# Designing a minibinder against ragulator complex protein LAMTOR3-like

The target is ragulator complex protein LAMTOR3-like, from Homosclerophorida.

Target sequence: MAEEVQEYFKLILPTIEGLEAIVVTDKDGIPIAKASSGSVPQLALKPAFLSTFAMASEQANKLGLSQNKSIICMYSGHQLVQFNYHPVVVSLIAQESANTGSLLAVENEIQRALAELRNAVEFS

Starting binder sequence: EQEDDESIEEIIELFRFLVELAKESGEENLKVIFRFNDGDISFSFSSDDDNSVTLSPNGDFSKINFKDLYDLLQIVLKLVEDMRELRKQ

A model of the two together, with the target as the first chain:
């Protein structure tokens, strides 16, 4: 299942200009599945780095609004988009110049792939 | 009460610190957006002194606890510092 998800991510990664990595983690930032380009900084793949976004989402849930769906961080050199797809977190690491709307659209394909993999296992 | 007043001042100081980080890094725009079903909270920092915290319309933000917002801002600071470190790579 993780291996199949990684193969799917490897297919998606080059279709989005500027996207450097797709990482699925638990809430502690431990990778479950990932695909990355050779240009992605290794810091961005570290559990300590990725878990900070999960912590931010958990704190955002306490504000009394609805559940936090995603976090977008835009900074010099890079964009990060994190989706909360309980029980996992999906993080996209991209170049500053990447189209943010295209990054947000990736969530639909990731959710579909994860749902298909779950259904395939249940049939077995 | 007084703890609420002190929390507001600490929020202001954290916001000022985030502004200084953006200016120190040479970043023209630093933006962190938290997306919800019924609205967004956006923290925007610019070297042009057009810094803002934006609460999207249609959300009932009048009930947001300042303590919870302060705790979120502390984590936003950590996100910003992590992104600054990422830039150095």
């Amino acid at each position: 299942m993780a291996e199949e998800v990684q193969e799917y991510f490897k297919l998606i990664l080059p279709t989005i200009e500027g996207l450097e990595a797709i990482v699925v983690t638990d809430k502690d930032g431990i990778p479950i599945a990932k695909a990355s380009s050779g240009s992605v900084p290794q810091l961005a793949l570290k559990p300590a780095f990725l878990s900070t976004f999960a912590m931010a989402s958990e704190q955002a849930n306490k504000l009394g609004l609805s559940q936090n769906k995603s976090i977008i961080c835009m900074y010099s050199g890079h964009q990060l988009v994190q989706f909360n797809y309980h029980p996992v977190v999906v993080s996209l690491i991209a170049q500053e110049s990447a189209n943010t709307g295209s990054l947000l659209a990736v969530e639909n394909e990731i959710q579909r792939a994860l749902a298909e993999l779950r259904n395939a296992v249940e049939f077995s | 009460e007084q703890e609420d007043d002190e929390s507001i001042e600490e929020i202001i100081e954290l916001f000022r610190f985030l502004v200084e980080l953006a200016k120190e890094s040479g970043e023209e725009n630093l933006k962190v957006i938290f997306r919800f079903n019924d609205g967004d909270i956006s923290f925007s920092f610019s070297s042009d002194d057009d810094n803002s915290v934006t609460l999207s319309p249609n959300g009932d933000f009048s009930k947001i606890n300042f303590k919870d917002l302060y705790d979120l801002l502390q984590i936003v600071l950590k996100l910003v510092e992590d992104m600054r470190e990422l830039r150095k790579q």

All structures and changes in binding described here are computed predictions, not measurements.

## The paired strand and the first helix

Lys31Asp yields a binder predicted to grip the target about as firmly as the starting design, which serves as the baseline. This position on the binder's first strand loses its packing against target Met74 but keeps their backbone hydrogen bond, which probably matters more.

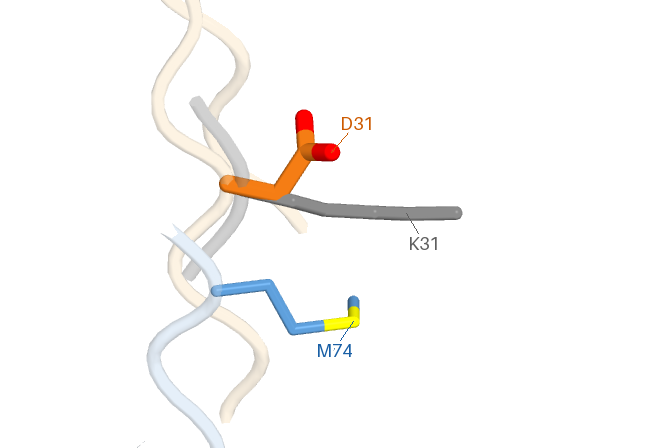
Lys31Asp beside target Met74, with the old side chain in gray, the new one in orange and the target's residues in blue. The close-ups each come from a single predicted structure, whose polar contacts are dashed; the description keeps to bonds found in a majority of the models.

Between the baseline and the Ile8His candidate, neither is the better predicted binder. Position 8 lies in the binder's first helix, where neither side chain makes lasting contact with the target.

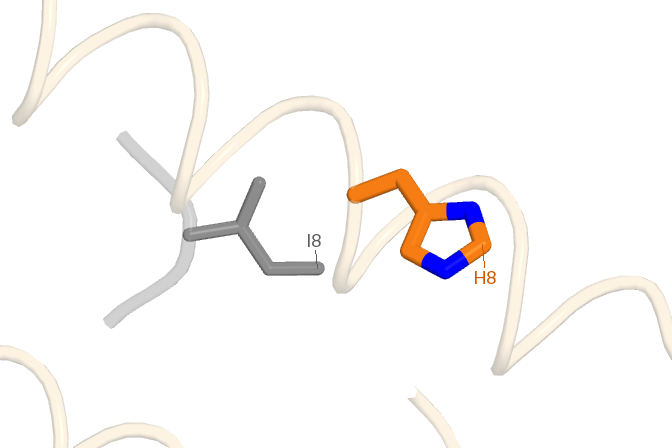
Ile8His, with the old binder overlaid on the new pose and no target residue near enough to draw.

The Ser25His candidate shows essentially unchanged predicted binding. Histidine gives up the hydrogen bond from this first-helix serine to target Tyr75, so that bond appears dispensable.

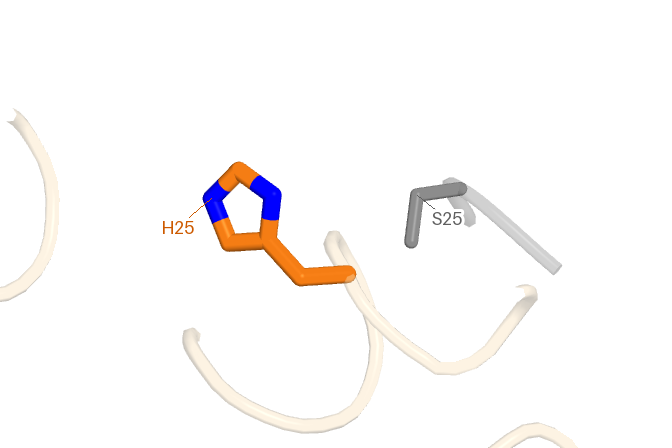
Ser25His, with the old binder overlaid on the new pose and no target residue within drawing range.

Applied to the baseline, Ser7Val/Phe17Leu/Lys31Asp is predicted to favor binding, and this candidate becomes the baseline. Neither first-helix substitution makes steady target contact, while Asp31 both bonds to and rests against target Met74. Elsewhere, binder Leu21 and Val80 gain contact with target Tyr75 as binder Arg84 loses its packing there, and binder Asp82 loses its hydrogen bond to target Thr52. Since Lys31Asp alone is neutral, the helix substitutions may help by shifting how the binder sits, but no single substitution can be credited.

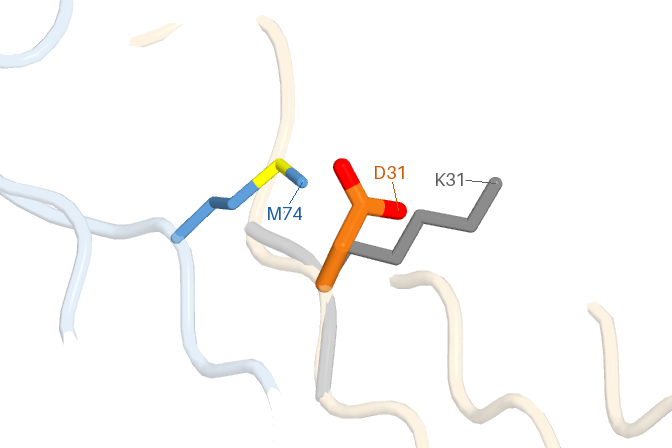
Lys31Asp in the triple substitution, beside target Met74.

Ile33Val gives a binder expected to hold the target about as firmly as the new baseline. The strand's backbone hydrogen bond to target Ile72 persists, consistent with both branched side chains suiting a β-strand.

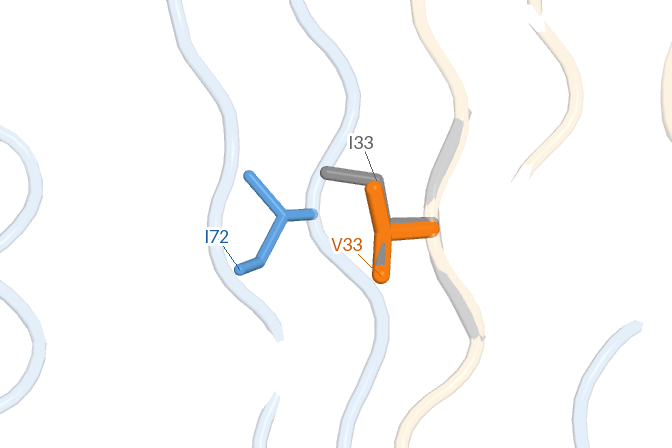
Ile33Val beside target Ile72.

## The strand, its adjoining loop and the second helix

Of the baseline and the Asn37Asp candidate, neither is predicted to bind better. This loop position keeps its backbone hydrogen bond to target Ser66 and still lies against target Lys69. A negative charge beside that lysine brings no evident benefit.

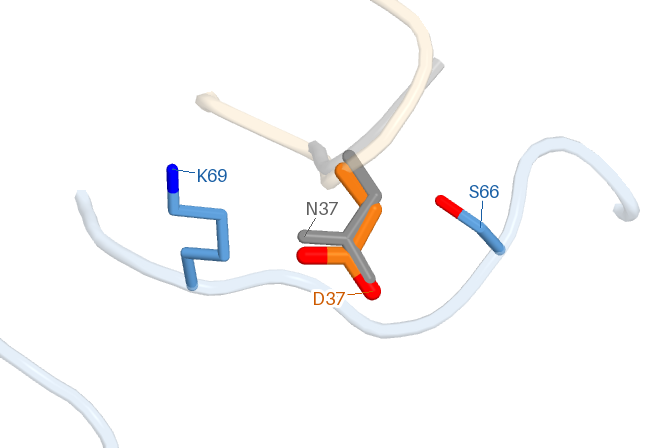
Asn37Asp with target Ser66 and Lys69.

The Phe34His/Asp38Glu/Leu69Arg candidate shows far poorer predicted binding. In the baseline, the strand's Phe34 nestles against target Ala56, Ala60 and Ile71, whereas binder Asp38 in the loop and Leu69 in the second helix only graze the target. The candidate cannot be placed reliably on the target, so its contacts are unknown. Making two hydrophobic positions polar could disturb the interface or the binder's own fold.

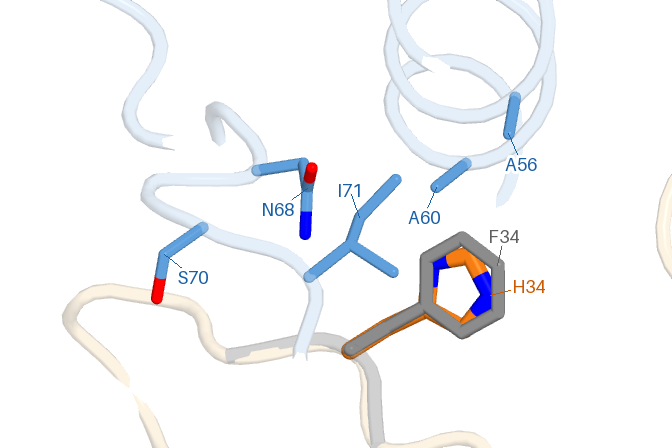
Phe34His with target Ala56, Ala60, Asn68, Ser70 and Ile71.

Introduced into the baseline, Asp38Lys/Asp68Asn/Met83Ile disfavors modelled binding. Lys38 settles against target Leu65 and Ser66, and Asn68 in the second helix adds contact with target Lys62. Farther along that helix, Met83 reaches target Cys73, Tyr75, His78 and Leu80, while isoleucine keeps only Tyr75 of these and picks up target Phe49. Losing methionine's flexible reach may outweigh the gains, though it is not tested separately.

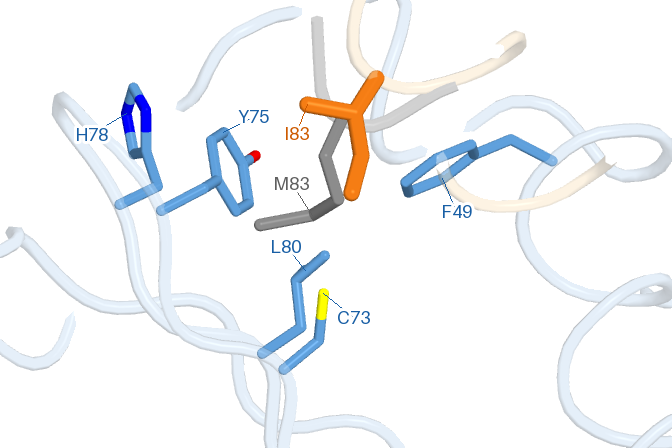
Met83Ile with target Phe49, Cys73, Tyr75, His78 and Leu80.

Asp31Ile produces a binder whose predicted grip is about that of the baseline. The backbone bond and packing with target Met74 both remain, and gains elsewhere, including a hydrogen bond from binder Asp82 to target Thr52, make no clear difference. Tolerance of lysine, aspartate and isoleucine suggests that this position works through its backbone.

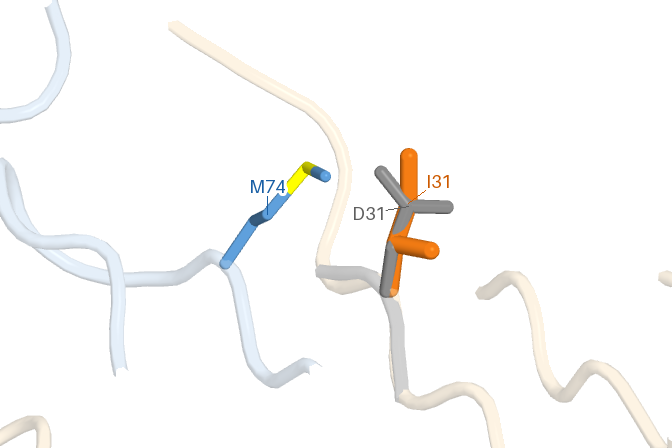
Asp31Ile beside target Met74.

Of the baseline and the Phe34Thr/Lys63Glu/Leu86Ile candidate, the better predicted binder is the baseline. The small Thr34 leaves target Ala56 and only brushes Ala60 and Ile71. Binder loop position 63 stays at the fringe of target Leu63, and Ile86 in the second helix keeps leucine's partners except target His78. An underfilled site at position 34 is a plausible cause, although the substitutions cannot be separated.

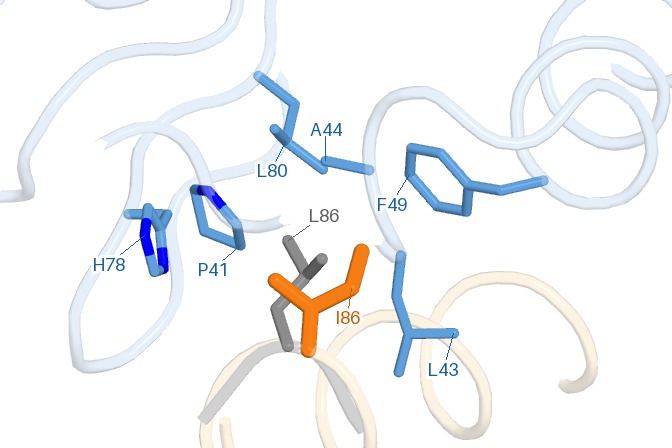
Leu86Ile with target Pro41, Leu43, Ala44, Phe49, His78 and Leu80.

The Asn37His candidate shows little change in computed binding. The loop keeps its backbone bond to target Ser66 but no longer leans on target Lys69, suggesting that this packing contributes little.

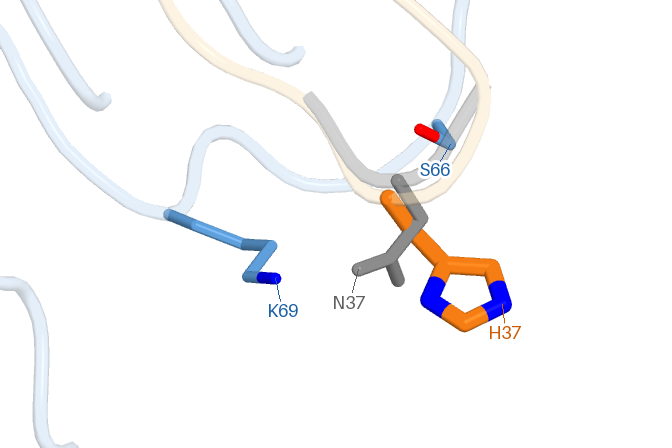
Asn37His with target Ser66 and Lys69.

Applied to the baseline, Phe34His/Ile64Val/Arg87Gln is predicted to disfavor binding. His34 still meets target Ala56, Ala60 and Ile71, binder loop position 64 still skims target Leu63, and Gln87 in the second helix adds a hydrogen bond to target Ser76. The contacts alone do not explain the decline. One possibility is the cost of burying histidine's polar ring against nonpolar side chains.

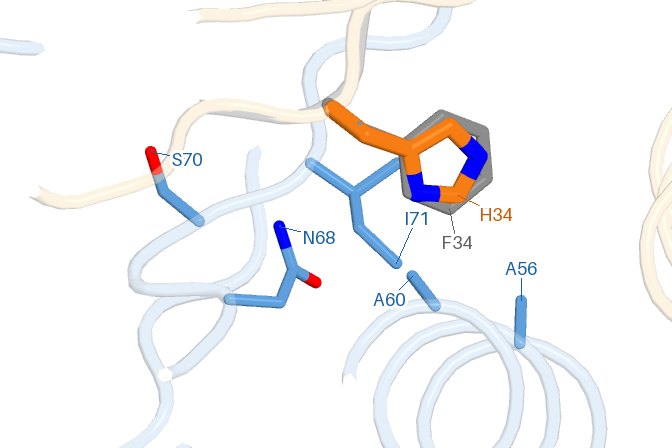
Phe34His among target Ala56, Ala60, Asn68, Ser70 and Ile71.

## The second helix and the patch around target Phe49

Arg84Asp yields a binder expected to grip about as firmly as the baseline. Arginine makes only glancing contact with target Tyr75 and Ser76, while aspartate lies against Tyr75 and hydrogen-bonds to it. The new bond may merely repay the cost of taking the carboxylate away from water.

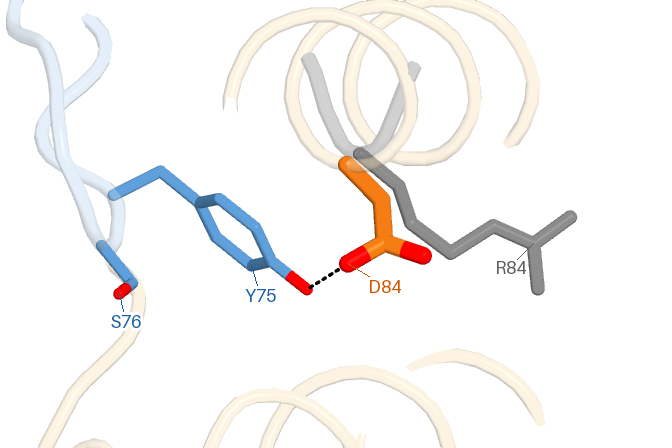
Arg84Asp with target Tyr75 and Ser76.

Between the baseline and the Asp71Thr/Glu85Ile/Leu86Val candidate, the prediction favors neither. Binder position 71 trades target Gln59 for Leu63, and position 85 remains marginal to target Leu43. Val86 loses target His78 but still covers Pro41, Leu43, Ala44 and Phe49. A smaller aliphatic side chain thus seems acceptable on this hydrophobic patch, at least in this combination.

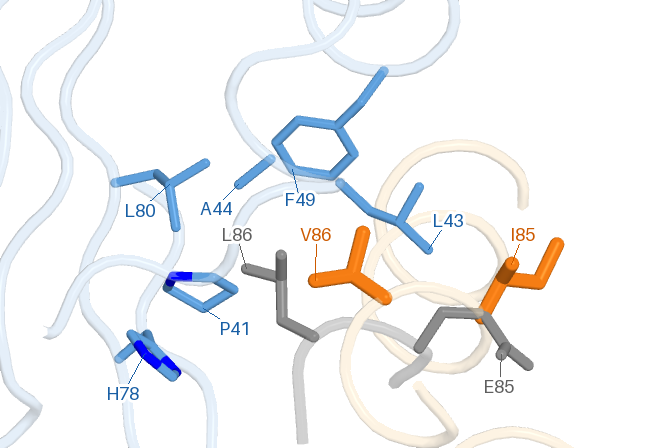
Leu86Val and Glu85Ile with target Pro41, Leu43, Ala44, Phe49, His78 and Leu80.

The Lys78Asn/Leu79Gln/Leu86Trp candidate shows poorer predicted binding. Asn78 loses lysine's contact with target Thr52, while Gln79 hydrogen-bonds to that threonine but gives up target Phe53. The bulky Trp86 gains target Leu80 and loses Pro41. Reduced nonpolar packing in mid-helix, crowding near its end, or both could be responsible.

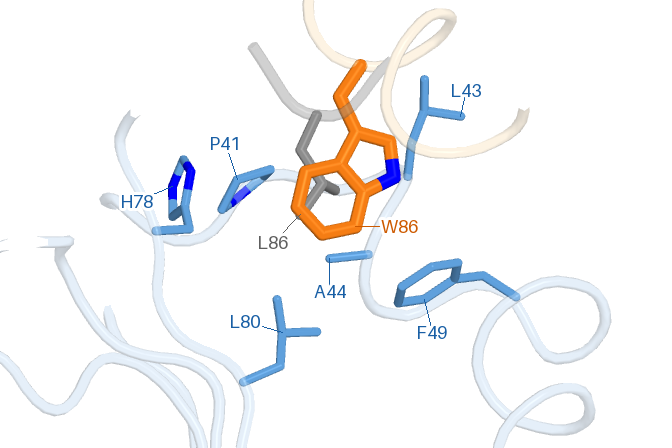
Leu86Trp with target Pro41, Leu43, Ala44, Phe49, His78 and Leu80.

On its own, Leu86Arg strongly disfavors predicted binding relative to the baseline. Leucine fits against target Pro41, Leu43, Ala44, Phe49 and His78, of which arginine retains only Leu43. Binder Met83 also parts from target His78. This largely nonpolar patch appears unable to accommodate a long, charged side chain.

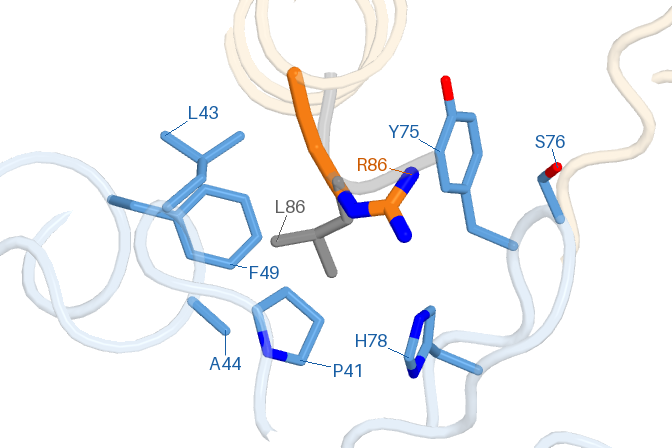
Leu86Arg with target Pro41, Leu43, Ala44, Phe49, Tyr75, Ser76 and His78.

## Around target Tyr75, Ser76 and Gln59

Glu27Phe yields a binder predicted to grip the target more firmly than the baseline, and it is carried forward. In this binder loop, glutamate sits near the similarly charged target Glu96, whereas phenylalanine rests against target Tyr75. Relief of repulsion and new aromatic packing probably both help. Nearby, the backbone of binder Glu28 gains a hydrogen bond to target Ser76 and binder Val32 meets target Cys73, while binder Leu21 and Ser25 release the tyrosine.

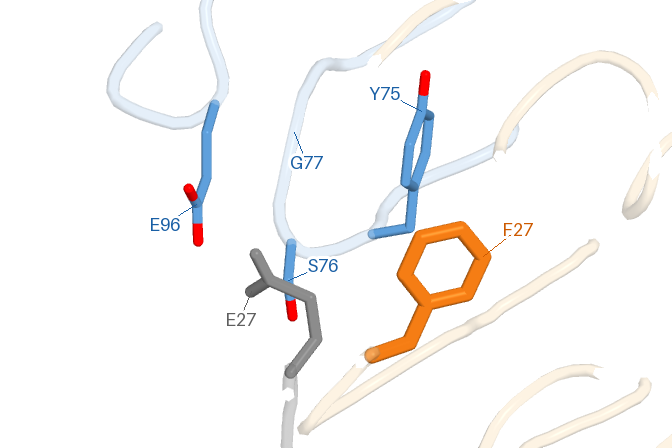
Glu27Phe with target Tyr75, Ser76, Gly77 and Glu96.

Of the updated baseline and the Asp31Asn/Leu72Lys/Arg87Tyr candidate, the baseline is by far the better predicted binder. Asn31 keeps the backbone bond to target Met74 without the packing. Lys72 forfeits leucine's contacts with target Ala56, Gln59 and Ala60, and Tyr87 loses arginine's hydrogen bond and packing with target Ser76. Given the tolerance at position 31, the second-helix substitutions are the likelier causes, particularly a charge facing the two alanines, but neither is isolated.

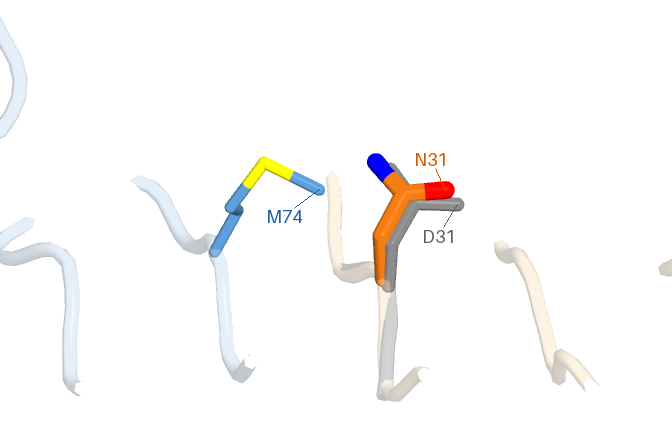
Asp31Asn beside target Met74.

## The interface as a whole

The best design carries Ser7Val/Phe17Leu/Glu27Phe/Lys31Asp. It is predicted to bind far better than the starting design, and its interface is modelled with confidence.

Final binder sequence: EQEDDEVIEEIIELFRLLVELAKESGFENLDVIFRFNDGDISFSFSSDDDNSVTLSPNGDFSKINFKDLYDLLQIVLKLVEDMRELRKQ

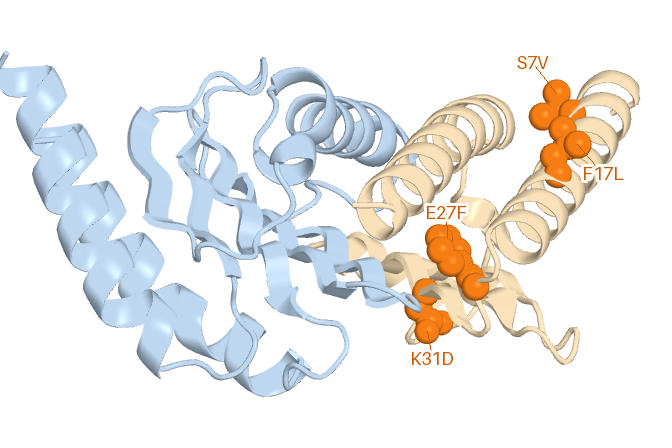
The final complex, with the target in pale blue, the binder in pale orange and side chains that differ from the start as orange spheres.

## What the target wants from a binder

The predictions favor a binder strand, spanning positions 29 to 35, that pairs through its backbone with the target from Ser76 back to Lys69. Side-chain choice is fairly free at binder position 31 and at loop position 37, and either isoleucine or valine serves at 33. In the preceding loop, binder position 27 does better with phenylalanine against target Tyr75 than with an acid near target Glu96.

They also favor hydrophobic packing beside that strand. The clearest case is binder position 86, where leucine, or possibly valine, suits the patch formed by target Pro41, Leu43, Ala44 and Phe49. Combined substitutions give less direct support for keeping binder Phe34 and Leu72 against target Ala56 and Ala60, binder Leu79 against target Phe53, and binder Met83 against target Cys73 and Tyr75. Binder Val7 and Leu17 are worth retaining together, though their role is unexplained.

The predictions argue against arginine at binder position 86 and, more tentatively, against polar or charged residues at 34, 72 and 79. An extra hydrogen bond at the rim, as from binder Asp84, is not enough by itself to improve predicted binding.